Side-chain replacements in a nanobody directed at dethiobiotin synthetase BioD

The surface covered by the binder was a patch of loops and an adjoining helical stretch on ATP-dependent dethiobiotin synthetase BioD from Alphaproteobacteria. The binder was a nanobody of 118 residues, numbered here sequentially rather than by an antibody scheme. All structures and outcomes came from computational prediction, and none was measured in an assay.

Target sequence: MTGLFITATGTGIGKTLLTAALVHQLRHAGRRVQAIKPIISGYAPEDETSDTALLLKAMGRPSSAAADISPWRFAAPLSPDMAAALEGRSLPYQALLDFCRQTMAAPGFTLIEGVGGAFVPLDDRHLVADWIAGLGCPHLLVAGSYLGSLSHSLSCIEGLAHRGLAPSALIVSDNPDHPAAIPLNDSCHSLSRHVSCPIISLPRLDGPDPWAHAPDLLAVLDRLGILAA

Starting nanobody sequence: QVQLQESGGGLVQPGGSLRLSCAASGFTFSDYWMSWVRQAPGEGREWVSSISPRGKKKYYADSVKGRFTIARDNVKNTLYLLMDSLKSDDTAVYYCARTEEEEGILSWGQGTQVTVSS

Co-folded model of the target and the binder:
Amino acid sequence: MTGLFITATGTGIGKTLLTAALVHQLRHAGRRVQAIKPIISGYAPEDETSDTALLLKAMGRPSSAAADISPWRFAAPLSPDMAAALEGRSLPYQALLDFCRQTMAAPGFTLIEGVGGAFVPLDDRHLVADWIAGLGCPHLLVAGSYLGSLSHSLSCIEGLAHRGLAPSALIVSDNPDHPAAIPLNDSCHSLSRHVSCPIISLPRLDGPDPWAHAPDLLAVLDRLGILAA
Amino acid sequence: QVQLQESGGGLVQPGGSLRLSCAASGFTFSDYWMSWVRQAPGEGREWVSSISPRGKKKYYADSVKGRFTIARDNVKNTLYLLMDSLKSDDTAVYYCARTEEEEGILSWGQGTQVTVSS
């Protein structure tokens, strides 16, 4: 399987920016890549700022392709299990796995963006962590940089490790708009004393297509063997 | 202690309008997503609308889109729901909820009754 799962310790801390940046860099290097966000909550078709819209833009695809990369779209901006329940719907876990496996079987490299944090419920029996395990591909864990983020990140890593899901790398994202933001370098330094996986920092990026201006992540991840097919 | 107190419900004719309010205390209101959820008699709960901490993102259930408007005043720590073109199907108890994007519902209000009938 030729894929990489992008998960996080929480929501809104940089999964989509990272995924879009990797899409951009792989495409610029002439490598075949696709990104999917199979489950999105808080989705509106007209919202050009949604995770799905940003990934499509990074891939150079039209907004009409949203269903191709996000088959399960919920309007309520809640966890998938709660959004489904409050919208009178269900999330078919086996169909989710099948969709991802079929996508990874196609030519090229597949980036799979999760929803919320790694331990968010998808349904009564499955978390995002179970989804990662079911696919059997490597994953990156995005962590924030705010007061309390060290404990959140270390707890998440330990929980994943107990499931045999140690991340291939920890991506520490800058969160300067967080009310208790901590300097990115301080977070990375503290985490490096307690984790064995590589740590990569992702700074705050601004502008209309911020993912196009990310530091060279491709060179680092290739050197670590994380993007190997 | 987190407290959410809804007001502004009542009896209204079809096609009428109401404005619901939710006074928030016990937390930093501007840091959280806020939502409206409703429950009709004998029905499950139905999500109605959500608004981001700064008010820049607003989401609506298809059943209310174009008729309801969610708003917040972060100075007064108050959430609003402007309901226009009310239908009998909108009859429900409306709850204010503090939510976290892609996570869950952290706290609930007591609810305010909206009844749409002629």

In the starting model, binder Trp33, Trp47 and Ser50 gathered around target Pro77, while binder Tyr59 met the loop carrying target Gly42. The binder's third complementarity-determining region (CDR3) ran along target Pro77 to Ser79 and reached Thr11 and Met82. Each variant was made from, and compared with, the best design so far, termed the baseline. All replacements were in the binder.

1. The verdict on p.Glu101Tyr with p.Ile105Met was a predicted destabilization of binding. In CDR3, Glu101 had only grazed target Thr11 and Pro77, whereas Ile105 had rested against target Met82. The variant could not be placed reliably, so its contacts were unknown and neither replacement could be blamed alone.

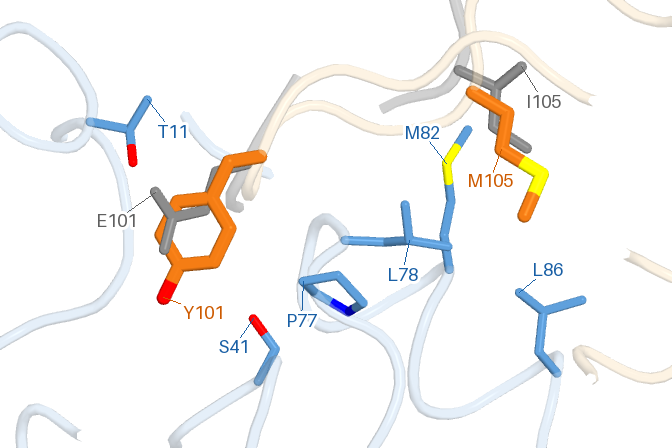
Binder replacements p.Glu101Tyr and p.Ile105Met with target Thr11, Pro77 and Met82, showing old side chains in gray, new ones in orange and target residues in blue. Each close-up shows one of several predicted models, with close polar atoms joined by dashes; the text counts only contacts that most of the models share.

2. When the binder carried p.Gly104Arg, its predicted affinity rose. Lacking a side chain, Gly104 in CDR3 had scarcely reached target Leu78, Ser79 and Met82. Arginine formed a salt bridge with target Asp81 and lay against Met82, plausibly because it combines a positive tip with a long aliphatic stem. These gains apparently outweighed the loss of a hydrogen bond from the binder's Glu103 backbone to target Ser79. The variant became the baseline.

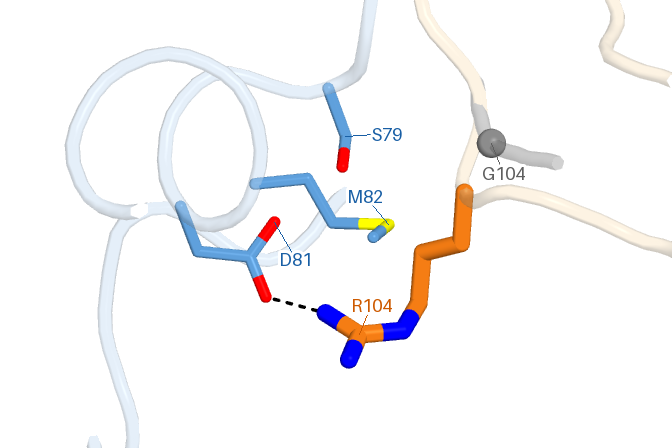
Replacement p.Gly104Arg with target Ser79, Asp81 and Met82.

3. Together, p.Ser50Asn and p.Glu102Asp greatly weakened modelled binding. Ser50 in CDR2 had touched target Pro77, and Glu102 in CDR3 had hydrogen-bonded to target Thr11 and the backbones of Pro77 and Gly116. No dependable complex emerged. The larger asparagine may have crowded the proline, or the shorter aspartate may have fallen short of its partners.

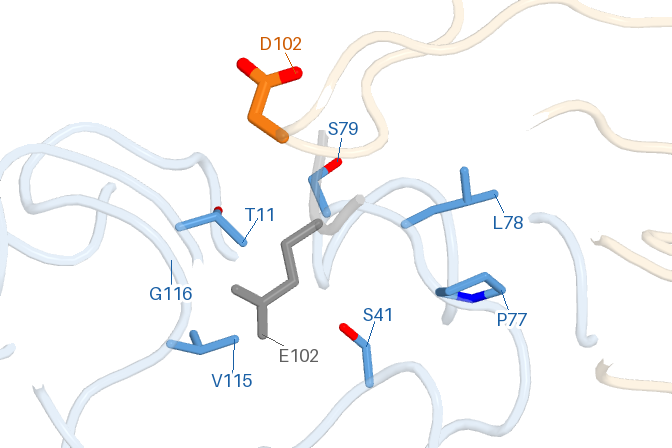
Replacement p.Glu102Asp, superimposed on the baseline pose, with target Thr11, Pro77 and Gly116.

4. The combination of p.Glu101Leu, p.Glu103Phe and p.Arg104Ile seemed to diminish predicted affinity sharply. In the baseline, Glu101 had contacted target Thr11, Glu103 had paired its backbone with that of target Ser79, and Arg104 had bridged to target Asp81. The variant's placement was uncertain, but none of the three hydrophobic side chains could have supplied that salt bridge.

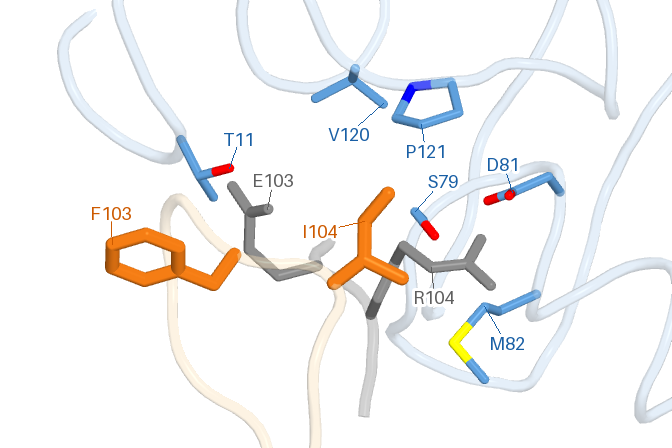
Replacements p.Arg104Ile and p.Glu103Phe, superimposed on the baseline pose, with target Ser79, Asp81 and Met82.

5. The binder bearing p.Tyr59Ile and p.Arg104Met was predicted to hold the target far less well than the baseline. Tyr59 in CDR2 had lain against target Gly42 and Pro77 and hydrogen-bonded to the Gly42 backbone. Isoleucine lacks its ring and hydroxyl, while methionine keeps much of arginine's length without the charge that suited target Asp81. With no trustworthy pose, either explanation remained tentative.

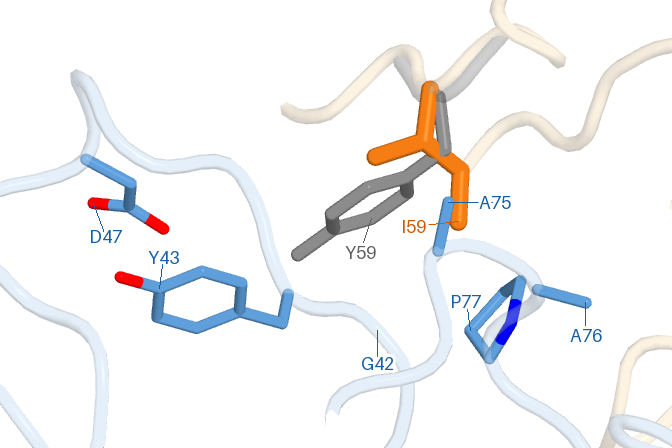
Replacement p.Tyr59Ile, superimposed on the baseline pose, with target Gly42, Tyr43 and Pro77.

6. The variant with p.Thr99Tyr and p.Arg104Val was computed to bind much less tightly than the baseline. Thr99 in CDR3 had sat against target Leu78, where a tyrosine ring may have been too bulky, and valine could not reproduce the ion pair with target Asp81. The model settled on no clear arrangement in which to examine these possibilities.

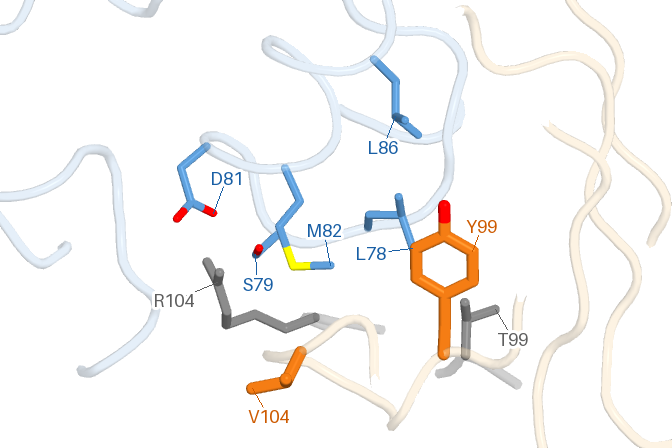
Replacements p.Arg104Val and p.Thr99Tyr with target Leu78, Asp81 and Met82.

7. For p.Ser50Arg, p.Glu101Val and p.Glu102Val, the computed verdict was a strong destabilization of binding. The new contacts could not be established. Arginine brought a long, charged side chain to the site where serine had met target Pro77. Valine altered the residue touching target Thr11 at position 101 and could make no side-chain hydrogen bonds at position 102. Any of these changes may have contributed.

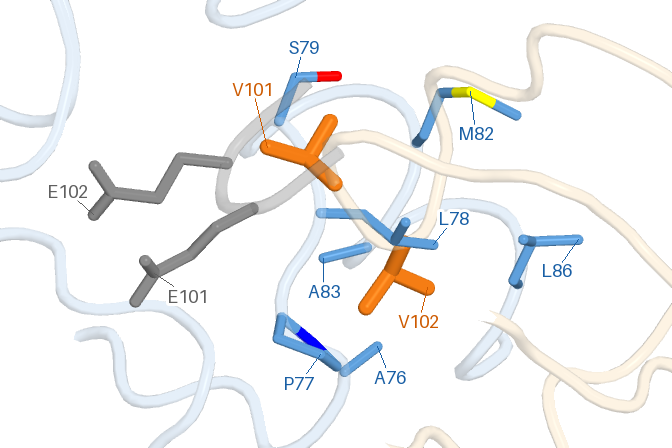
Replacements p.Glu102Val and p.Glu101Val, superimposed on the baseline pose, with target Pro77, Leu78 and Ser79.

8. When the binder carried p.Tyr59His and p.Thr99Gln, its predicted affinity rose markedly. His59 stayed against target Gly42 and Pro77 but gave up tyrosine's hydrogen bond. Gln99 kept the contact with target Leu78 and added a hydrogen bond to the Pro77 backbone, probably through its longer reach. Elsewhere, binder Lys65 gained a salt bridge with target Glu46, and binder Glu103 gained hydrogen bonds to target Thr11 and Ser79. Binder Glu102 lost its bonds to the target's Pro77 and Gly116 backbones, but also escaped the like charge of target Asp51. Neither replacement could be credited separately, and both entered the baseline alongside Arg104.

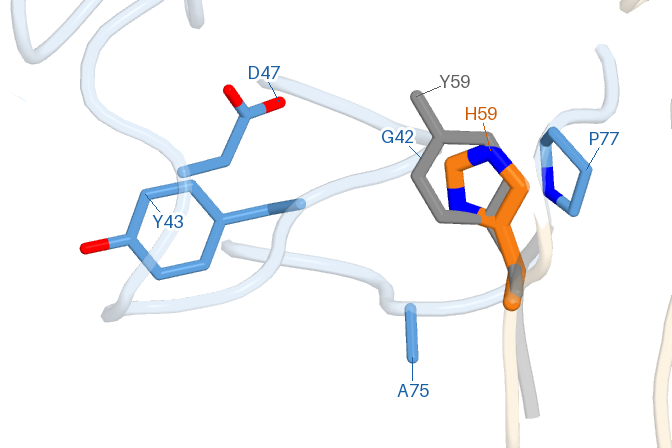
Replacement p.Tyr59His with target Gly42, Asp47 and Pro77.

9. Combining p.Ser50Gly with p.Arg104Phe severely weakened predicted binding. In the new baseline, Arg104 had both hydrogen-bonded to target Ser79 and paired with Asp81, neither of which a phenylalanine side chain can do. Glycine removed the small side chain beside target Pro77. Both losses were plausible causes, although no credible bound geometry was obtained.

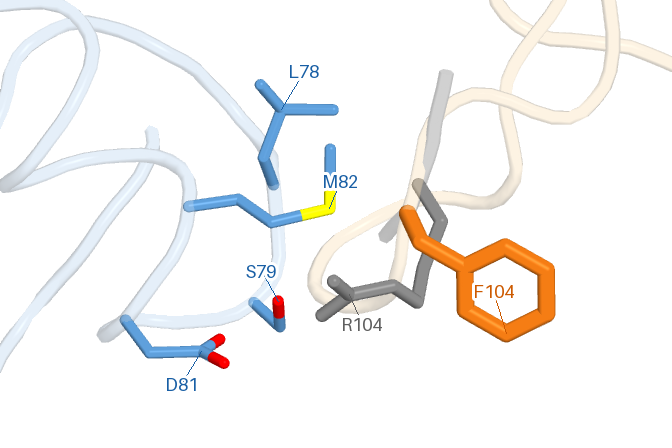
Replacement p.Arg104Phe with target Ser79, Asp81 and Met82.

10. The pair p.Glu103Asp and p.Arg104Asn appeared to diminish computed affinity greatly. Asp103 preserved the backbone pairing with target Ser79 but lost a further bond to that residue and the hydrogen bond to target Thr11. Asn104 still hydrogen-bonded to target Ser79 and touched Met82, but the salt bridge with Asp81 was gone. This suggested that polarity could not stand in for charge at position 104, although shortening residue 103 may also have mattered.

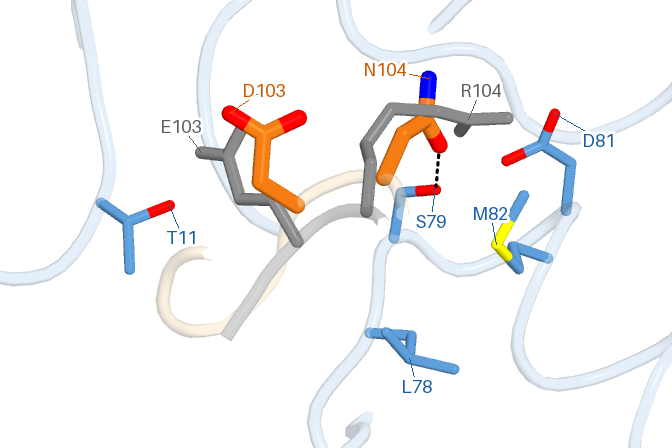
Replacements p.Glu103Asp and p.Arg104Asn with target Thr11, Ser79 and Asp81.

11. The binder bearing p.Ser50Phe was expected to adhere far more poorly than the baseline. Serine had fitted against target Pro77, whereas the phenylalanine variant had no well-defined position on the target. This single replacement showed that position 50 was sensitive in its own right, most likely because there was little room for an aromatic ring.

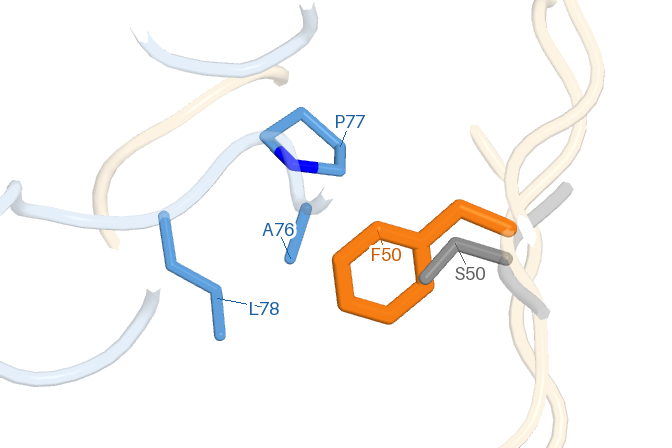
Replacement p.Ser50Phe with target Ala76, Pro77 and Leu78.

12. The p.Glu100Asp variant was predicted to bind about as tightly as the baseline. Neither acid at this CDR3 position made lasting contact with the target, consistent with the neutral result. Nearby, binder Glu103 exchanged a hydrogen bond to target Ser79 for contact with Leu78. The baseline was retained.

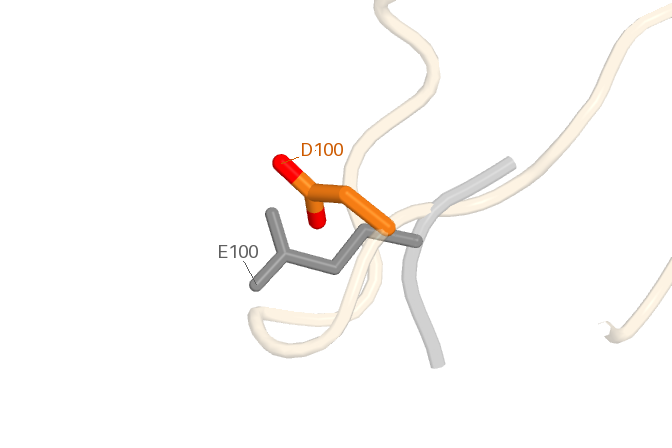
Replacement p.Glu100Asp, with no target residue near enough to be drawn.

13. The verdict on p.Glu103Arg with p.Arg104Trp was a large predicted destabilization of binding. Glu103 had hydrogen-bonded to target Thr11 and Ser79, but Arg103 merely brushed Pro77, Leu78 and Ser79. Trp104 lay on target Met82 without arginine's bonds to Ser79 and Asp81. Apparently, neither a larger hydrophobic surface nor a positive charge one position earlier made up for the lost polar contacts.

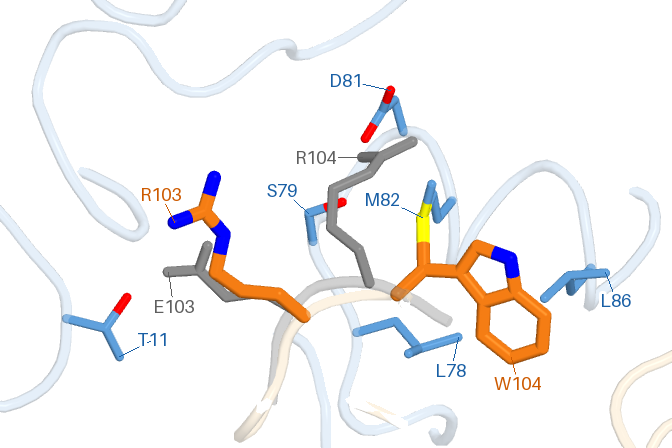
Replacements p.Glu103Arg and p.Arg104Trp with target Thr11, Ser79, Asp81 and Met82.

14. When the binder carried p.Glu102Arg, p.Arg104Ile and p.Ile105Asp, its modelled affinity fell steeply. In the baseline, Glu102 had rested on target Pro77, and Ile105 on target Leu78 and Met82. The variant reversed the charge at position 102, removed the partner of target Asp81 and put a carboxylate at a hydrophobic contact. Each could have been costly, but the complex was too uncertain to interpret.

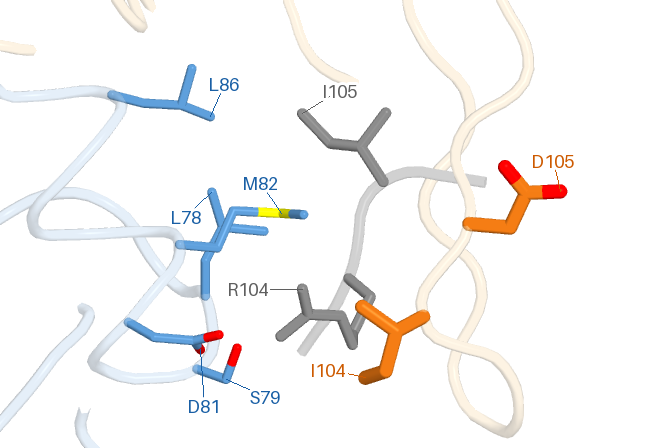
Replacements p.Arg104Ile and p.Ile105Asp, superimposed on the baseline pose, with target Leu78, Asp81 and Met82.

15. Together, p.Trp33Met, p.Glu100Asp and p.Glu103Asn strengthened predicted binding. Met33 in CDR1 took over tryptophan's contact with target Pro77, and Asp100 again had no steady partner. Asn103 kept the backbone pairing with target Ser79 and settled against Pro77 and Leu78, while giving up the other bonds to Ser79 and Thr11. Binder Lys57 also gained a salt bridge with target Asp47. A neutral amide may have suited these nonpolar neighbours, but only p.Glu100Asp had been tested alone, with little effect. All three replacements were carried forward.

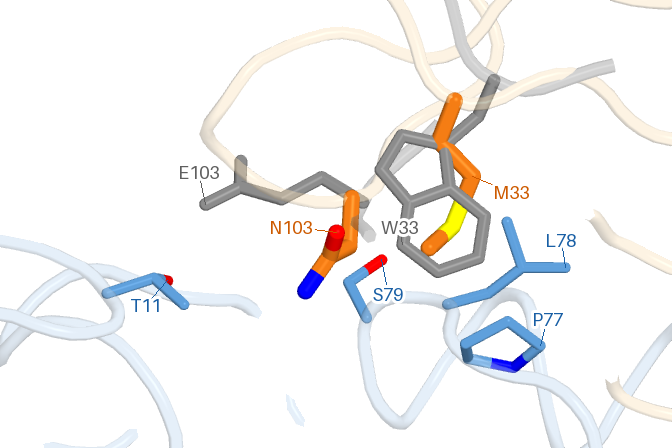
Replacements p.Glu103Asn and p.Trp33Met with target Thr11, Pro77, Leu78 and Ser79.

The best design overall was variant 15, which combined p.Trp33Met, p.Tyr59His, p.Thr99Gln, p.Glu100Asp, p.Glu103Asn and p.Gly104Arg. Its interface was modelled with confidence, and its predicted binding was far better than that of the starting nanobody.

Final nanobody sequence: QVQLQESGGGLVQPGGSLRLSCAASGFTFSDYMMSWVRQAPGEGREWVSSISPRGKKKHYADSVKGRFTIARDNVKNTLYLLMDSLKSDDTAVYYCARQDEENRILSWGQGTQVTVSS

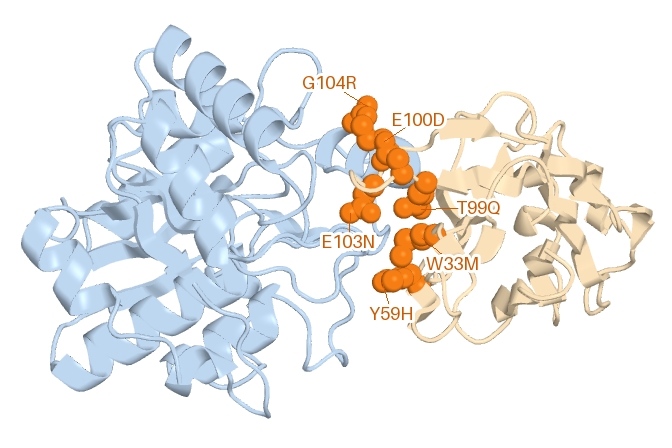
The whole final complex, with the target in pale blue, the binder in pale orange and side chains that differ from the start as orange spheres.

Taken together, the predictions favored a binder that enclosed target Pro77 and followed the chain onward to Met82. The clearest preference was for arginine at binder position 104, long and positive enough to pair with target Asp81. Around target Pro77, the favored arrangement had a small serine at position 50, methionine at 33, histidine at 59 and the unvaried framework Trp47, which also met target Ala75, Ala76 and Leu86. In CDR3, it placed neutral amides at 99 and 103 along target Pro77 to Ser79, and a hydrophobic isoleucine at 105 against Leu78 and Met82. Binder Lys57 and Lys65 complemented target Asp47 and Glu46, while position 100 accepted either acid. The predictions argued against bulk at position 50 and against removing Arg104, whose every replacement fared far worse, though always in combination with other changes. Replacements at 101, 102 and 105 also appeared only in poorer variants, but none was tested alone.